User: The target is a Roadblock/LAMTOR2 domain-containing protein from Nitrososphaerota.

Target sequence: MIKTFLKVPPLPNMDYKNLIDTIMGLDENIRYATICDMDSNQVETRHREGVTNYLSDDETKESLDHAVSSWKSRAKLSNKIGKGKYVLAVYEKLRRVTVPLENDHLLLVTIDNQGGQSEIMDKIMNQIYGDYTQY

Starting nanobody, with each chain numbered sequentially: QLQLQESGPGLVKPSETLSLTCTVSGGPVLGYLFFQSWIRQPPGKGLEWIGHIYFDGSTYYNPSLKNRVTISVDTSKNQFSLKLSSVTAADTAVYYCARIGREDYEIDSRGQGTLVTVSS

This is the structural model for those sequences.
Amino acid sequence: MIKTFLKVPPLPNMDYKNLIDTIMGLDENIRYATICDMDSNQVETRHREGVTNYLSDDETKESLDHAVSSWKSRAKLSNKIGKGKYVLAVYEKLRRVTVPLENDHLLLVTIDNQGGQSEIMDKIMNQIYGDYTQY
Amino acid sequence: QLQLQESGPGLVKPSETLSLTCTVSGGPVLGYLFFQSWIRQPPGKGLEWIGHIYFDGSTYYNPSLKNRVTISVDTSKNQFSLKLSSVTAADTAVYYCARIGREDYEIDSRGQGTLVTVSS
Repeated sequence: MIKTFLKVPPLPNMDYKNLIDTIMGLDENIRYATICDMDSNQVETRHREGVTNYLSDDETKESLDHAVSSWKSRAKLSNKIGKGKYVLAVYEKLRRVTVPLENDHLLLVTIDNQGGQSEIMDKIMNQIYGDYTQY
Repeated sequence: QLQLQESGPGLVKPSETLSLTCTVSGGPVLGYLFFQSWIRQPPGKGLEWIGHIYFDGSTYYNPSLKNRVTISVDTSKNQFSLKLSSVTAADTAVYYCARIGREDYEIDSRGQGTLVTVSS
């Protein structure tokens, strides 16, 4: 029996710009997408042109702090119930989705309340996880 | 369950183009947390990486093969393909398609492999 070692090209290209551009293009109701590390430092951000944010920059940072803290807590359950896949929070004016990414980063997407919820979630999650699961 | 299956001719004449297709079932061909790859193993040698295709359709090729390789995707058929032009006997190998995890660079799933012989 021969063991083989495949040498894949080095270091992943952390191309969050391409990911965010892809996410923003999935559905016209997607308002905003941002990726942060687990200290809530944003590394890539996009706004849909012509869409006014409901939250200030400071409120956005505070909101990311809360999401990061929650995901750190959620990760402690992974040995029992598996890794978390996403959180959806639905507000009267918008929907917010957070998704853990590789290398301890977090994606946050905000979505207008128009459009089908399952359709938009399917688009986002299938793009990230690459499965046919309905969300 | 996720399955990958190579298909294509097992015999290619020198100077012609080797063409293979990987059909993916049980999941979409593109996604952010993985990439699709073509890999080969020449007789008596280790595995050699040919190229990758990412969720956005962009490709990276092994520099030693770069000017001869084309990897493409057809999302409507859930397939991705390899074309390797101007083949020689050195291109005889077992060719595999594989899904590789983005975070750990481990093979998540691989086809059974298909032998392609370059011979007159």

All structures, and all verdicts on whether a change helps or hurts binding, are computed rather than measured. What does G31->A in the binder do?

Expert: G31, in CDR1, only grazes target Q127 and I128. With alanine, the modelled interaction gets much stronger, and this design becomes the reference. A31 also brushes target Y129 and G130, while binder F34 loses contact with G130. The new contacts are light, so the gain may come from alanine restricting a flexible loop.

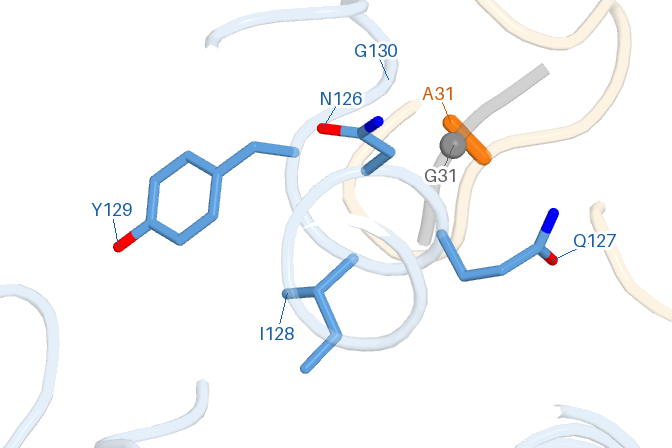
G31->A beside target N126 to G130, with the old side chain gray, the new one orange and target residues blue. Throughout, dashed lines are the polar contacts of just the one model drawn; the description keeps to bonds found in a majority of the models.

User: What about E103->N in CDR3?

Expert: Binder E103 rests against target E102 and hydrogen-bonds to the backbone of target N103. The modelled interaction is essentially unchanged, so the reference stays. Asparagine keeps the E102 contact without the hydrogen bond, suggesting that this bond contributes little.

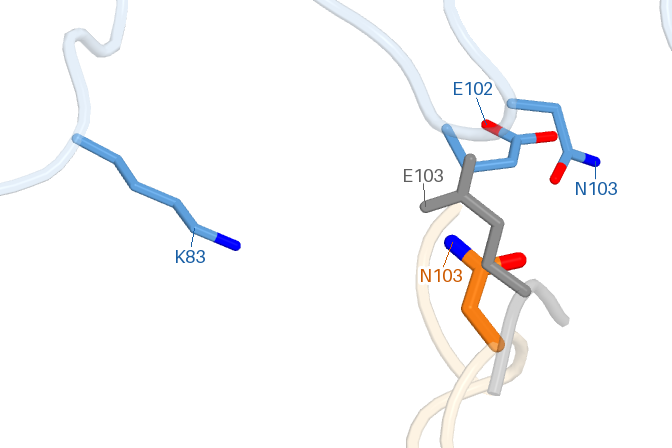
Binder E103->N near target K83, E102 and N103.

User: And Y105->Q?

Expert: Y105, also in CDR3, lies against target V8. The modelled interaction holds about level, and the substitution is not kept. Glutamine skims target L6 and V8, while binder framework residue W49 picks up contact with V8, perhaps compensating for the ring.

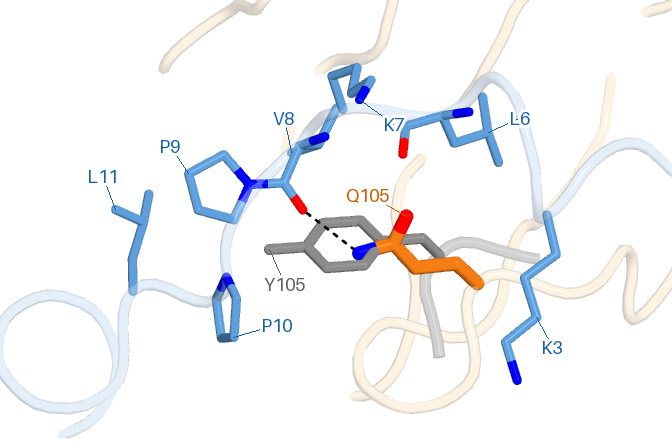
Y105->Q with target K3 and L6 to L11.

User: What if L33->V and Y105->I come together?

Expert: L33, in CDR1, contacts target I128 and Y129 and shares a backbone hydrogen bond with I128; Y105 meets target V8. The pair makes the modelled interaction much weaker and is dropped. Both new residues retain those contacts, and I105 adds target K3, but binder Y32 loses its hydrogen bond and packing with target E102. Valine, branched close to the backbone, might shift its neighbour, though neither substitution is tested alone.

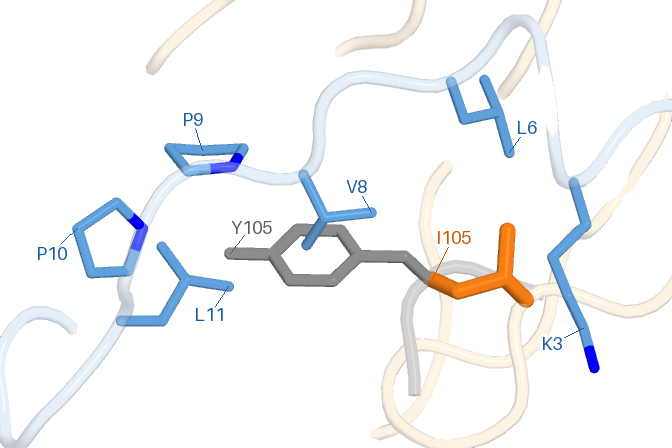
Y105->I among target residues including K3, L6 and V8.

User: How does P28->I with D56->S fare?

Expert: P28, in CDR1, touches target G130 and Y132. D56, in CDR2, touches target N18 and sits near the like charge of target D15. The modelled interaction gets stronger, and both substitutions join A31 in the reference. I28 adds contact with target Q127 and a backbone hydrogen bond with G130, while S56 still meets N18. Replacing proline frees a backbone NH, and serine removes a likely repulsion; either could explain the gain.

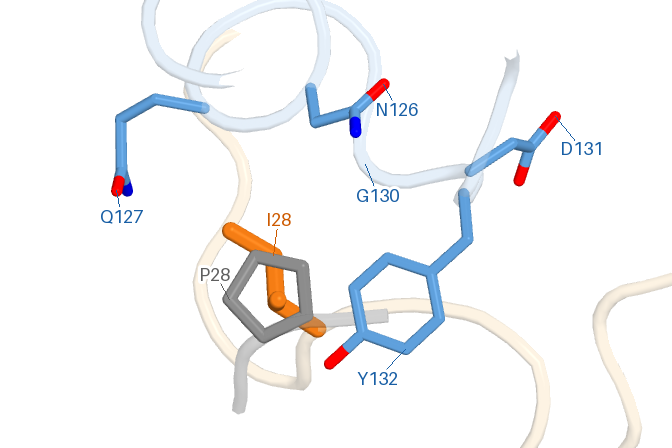
P28->I near target residues including Q127, G130 and Y132.

User: What happens with A31->V?

Expert: A31 lightly touches target Q127 to G130. Valine gives a weaker modelled interaction, so alanine stays. V31 presses more closely on target Y129 and G130, but binder G26 loses its backbone hydrogen bond with target Y132, and binder Y32 its packing against target I128. The extra bulk probably nudges the loop out of place.

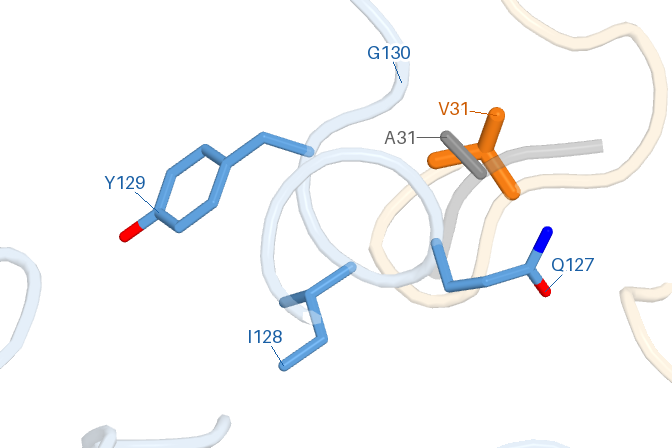
A31->V beside target Q127 to G130.

User: And G27->T with A31->W?

Expert: G27, in CDR1, grazes target G130, D131 and Y132, and A31 brushes target Q127 to G130. Here the modelled interaction gets much weaker, and the reference stands. The binder cannot be placed reliably, so its new contacts are unknown. Tryptophan is plausibly too large where even valine is unfavorable, although threonine may contribute.

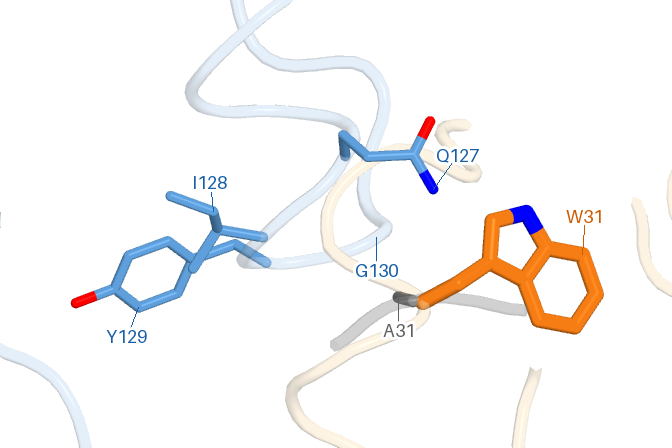
A31W, laid onto the reference pose, beside target Q127 to G130.

User: What about G27->V with Y32->V?

Expert: G27 has only those light contacts. Y32, in CDR1, touches target D15, Y16, L19, L101, E102 and I128, hydrogen-bonds to E102, and pairs its backbone with Q127 and I128. The modelled interaction is much weaker, so neither substitution is kept. V27 settles against target G130 and D131. V32 keeps the backbone bonds and meets target M14, L19, Q127 and I128, but no longer reaches D15, Y16, L101 or E102. Losing tyrosine's reach and hydroxyl is a likely cause, though V27's share is unknown.

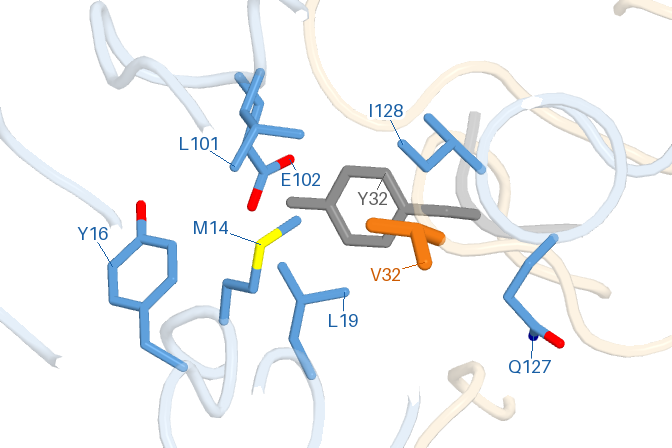
Y32->V among target residues including M14, L19, L101 and E102.

User: What does F55->S do?

Expert: F55, in CDR2, lies against target N18, L19, T22 and Q127, all in helices. Serine weakens the modelled interaction, and the reference keeps phenylalanine. S55 makes only glancing contact with target D15 and N18, and binder G26 and L30 lose hydrogen bonds to the target. A new bond from binder S56 to D15 apparently cannot replace a broad nonpolar ring covering this surface.

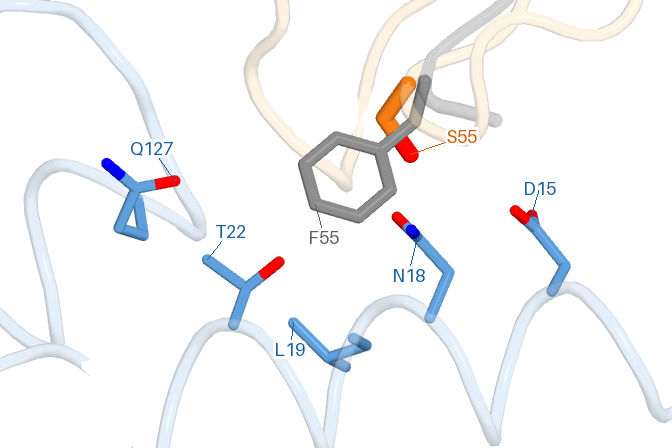
F55->S with target D15, N18, L19, T22 and Q127.

User: How about Y60->I with R99->S?

Expert: Y60, in CDR2, rests on target P9, and R99, in CDR3, forms a salt bridge with target D131. The modelled interaction stays about the same, leaving the reference in place. I60 just brushes P9, and S99 has no consistent target contact. The salt bridge seems dispensable, as is common where water competes for the charges.

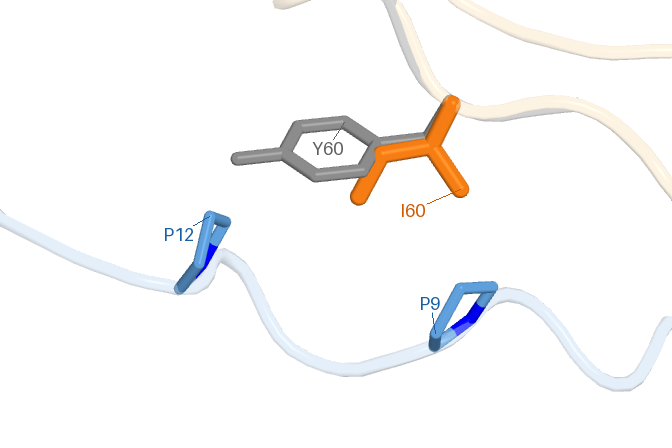
Y60->I near target P9 and P12, with the old binder laid onto the new pose.

User: And A31->I with Y32->V?

Expert: A31 skims target Q127 to G130, while Y32 reaches from that stretch to target L19, L101 and E102. This design has a much weaker modelled interaction and is set aside. No dependable binding position emerges, so contacts cannot explain the result. It may combine crowding at position 31 with the loss of the ring at 32.

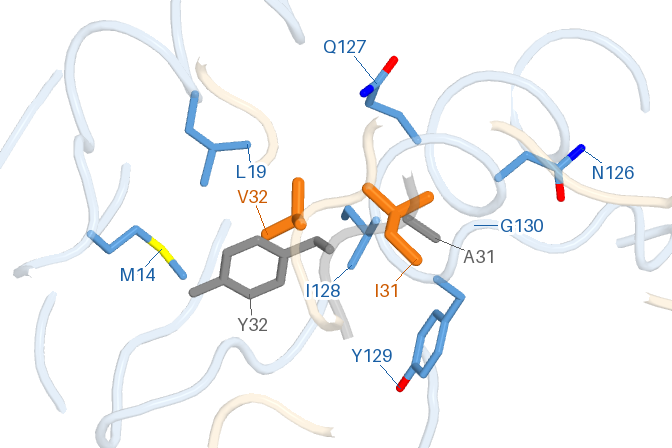
Y32->V and A31->I with target M14, L19 and N126 to G130.

User: What does Y32->I do alone?

Expert: Y32 has its broad set of contacts, including the hydrogen bond to target E102. The modelled interaction gets weaker, so tyrosine remains. Like valine, isoleucine preserves the backbone pairing and touches target M14, L19, Q127 and I128, but gives up D15, Y16, L101 and E102. This suggests that hydrophobicity alone is insufficient, and that the site favors a long ring with a polar tip.

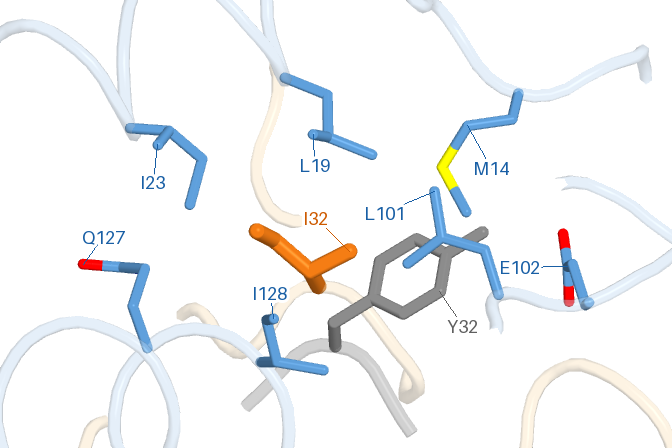
Y32->I among target residues including M14, L19, E102 and I128.

User: What about I100->Y?

Expert: I100, in CDR3, makes no persistent contact with the target. There is no real change in the modelled interaction, and the reference is retained. Y100 and binder L47 both gain contact with target F5, while binder Y60 leaves target P9 and binder G26 loses its bond with target Y132. The gains and losses may cancel.

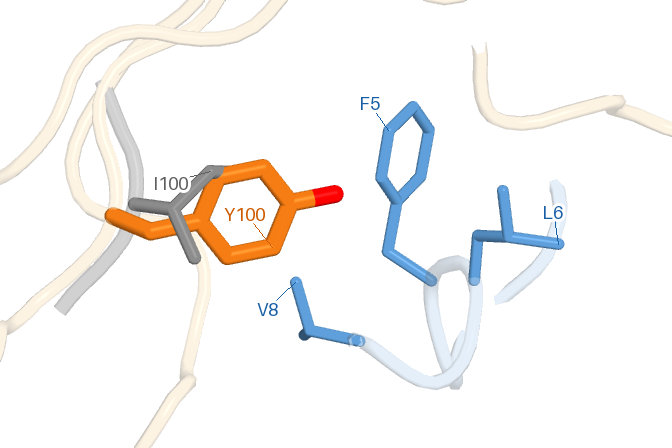
I100->Y near target F5, L6 and V8, with the old binder laid onto the new pose.

User: And Y54->N?

Expert: Y54, in CDR2, leans against target D15. With asparagine the modelled interaction gets stronger, making this the new reference. N54 hydrogen-bonds to D15, and binder S56 gains hydrogen bonds to target D15 and N18. A compact amide probably suits the acidic group better than a bulky ring, and may let the nearby serine approach.

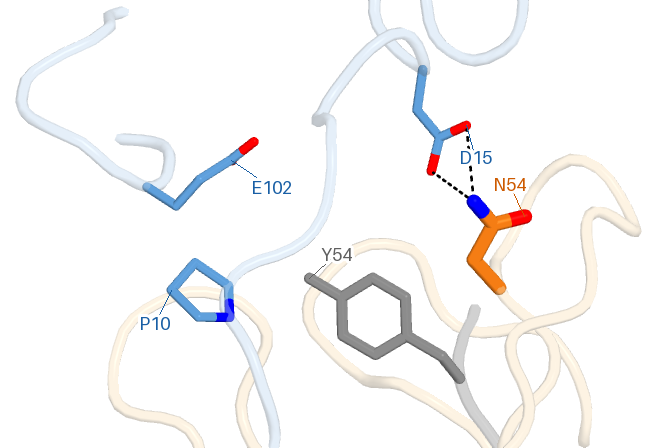
Y54->N with target P10, D15 and E102.

User: What happens with A31->G and F55->H?

Expert: A31 brushes target Q127 to G130, and F55 covers target N18, L19, T22 and Q127. The modelled interaction becomes much weaker, and neither substitution is carried forward. G31 no longer touches target Y129. H55 leaves phenylalanine's patch for target D15, bonding to its backbone. Binder S56 also loses its bond to N18, and binder R102 its salt bridge with D15. A looser loop and lost nonpolar cover probably both matter, but this design cannot separate them.

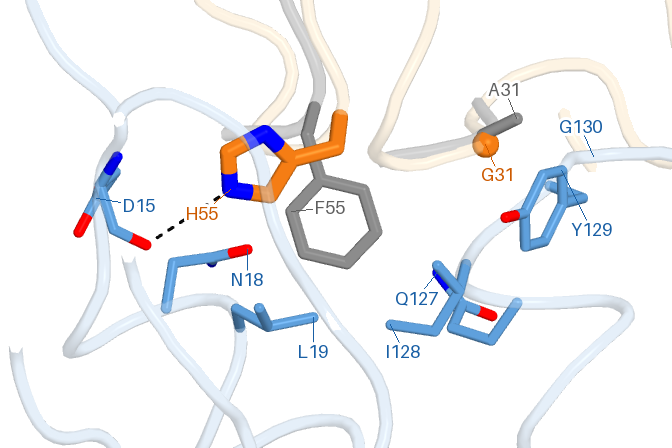
F55->H and A31->G with target D15, N18, L19 and Q127 to G130.

User: Which design ranks highest overall?

Expert: The one carrying P28->I, G31->A, Y54->N and D56->S. Its modelled interaction is much stronger than the starting design's, and its interface is predicted with confidence.

Its sequence: QLQLQESGPGLVKPSETLSLTCTVSGGIVLAYLFFQSWIRQPPGKGLEWIGHINFSGSTYYNPSLKNRVTISVDTSKNQFSLKLSSVTAADTAVYYCARIGREDYEIDSRGQGTLVTVSS

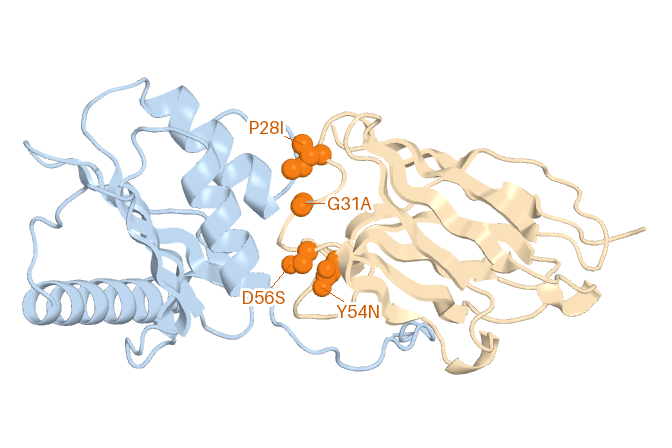
The whole final complex, with the target pale blue, the binder pale orange and side chains that differ from the start as orange spheres.

User: What does this target want from a binder?

Expert: The predictions favor a CDR1 whose backbone hydrogen-bonds along target Q127 to G130. Alanine suits position 31, and tyrosine at 32 reaches target L19, L101 and E102. Isoleucine at 28 and leucine at 33 also look favorable, though the evidence comes from paired substitutions.

In CDR2, they favor phenylalanine at 55 against the target's helices, flanked by small, neutral hydrogen-bonding residues at 54 and 56 facing target D15 and N18. Binder positions 60, 99, 100, 103 and 105 each tolerate at least one replacement.

The predictions argue against glycine or anything bulkier than alanine at 31, branched aliphatic residues at 32, smaller polar residues at 55, and probably a negative charge at 56, beside target D15.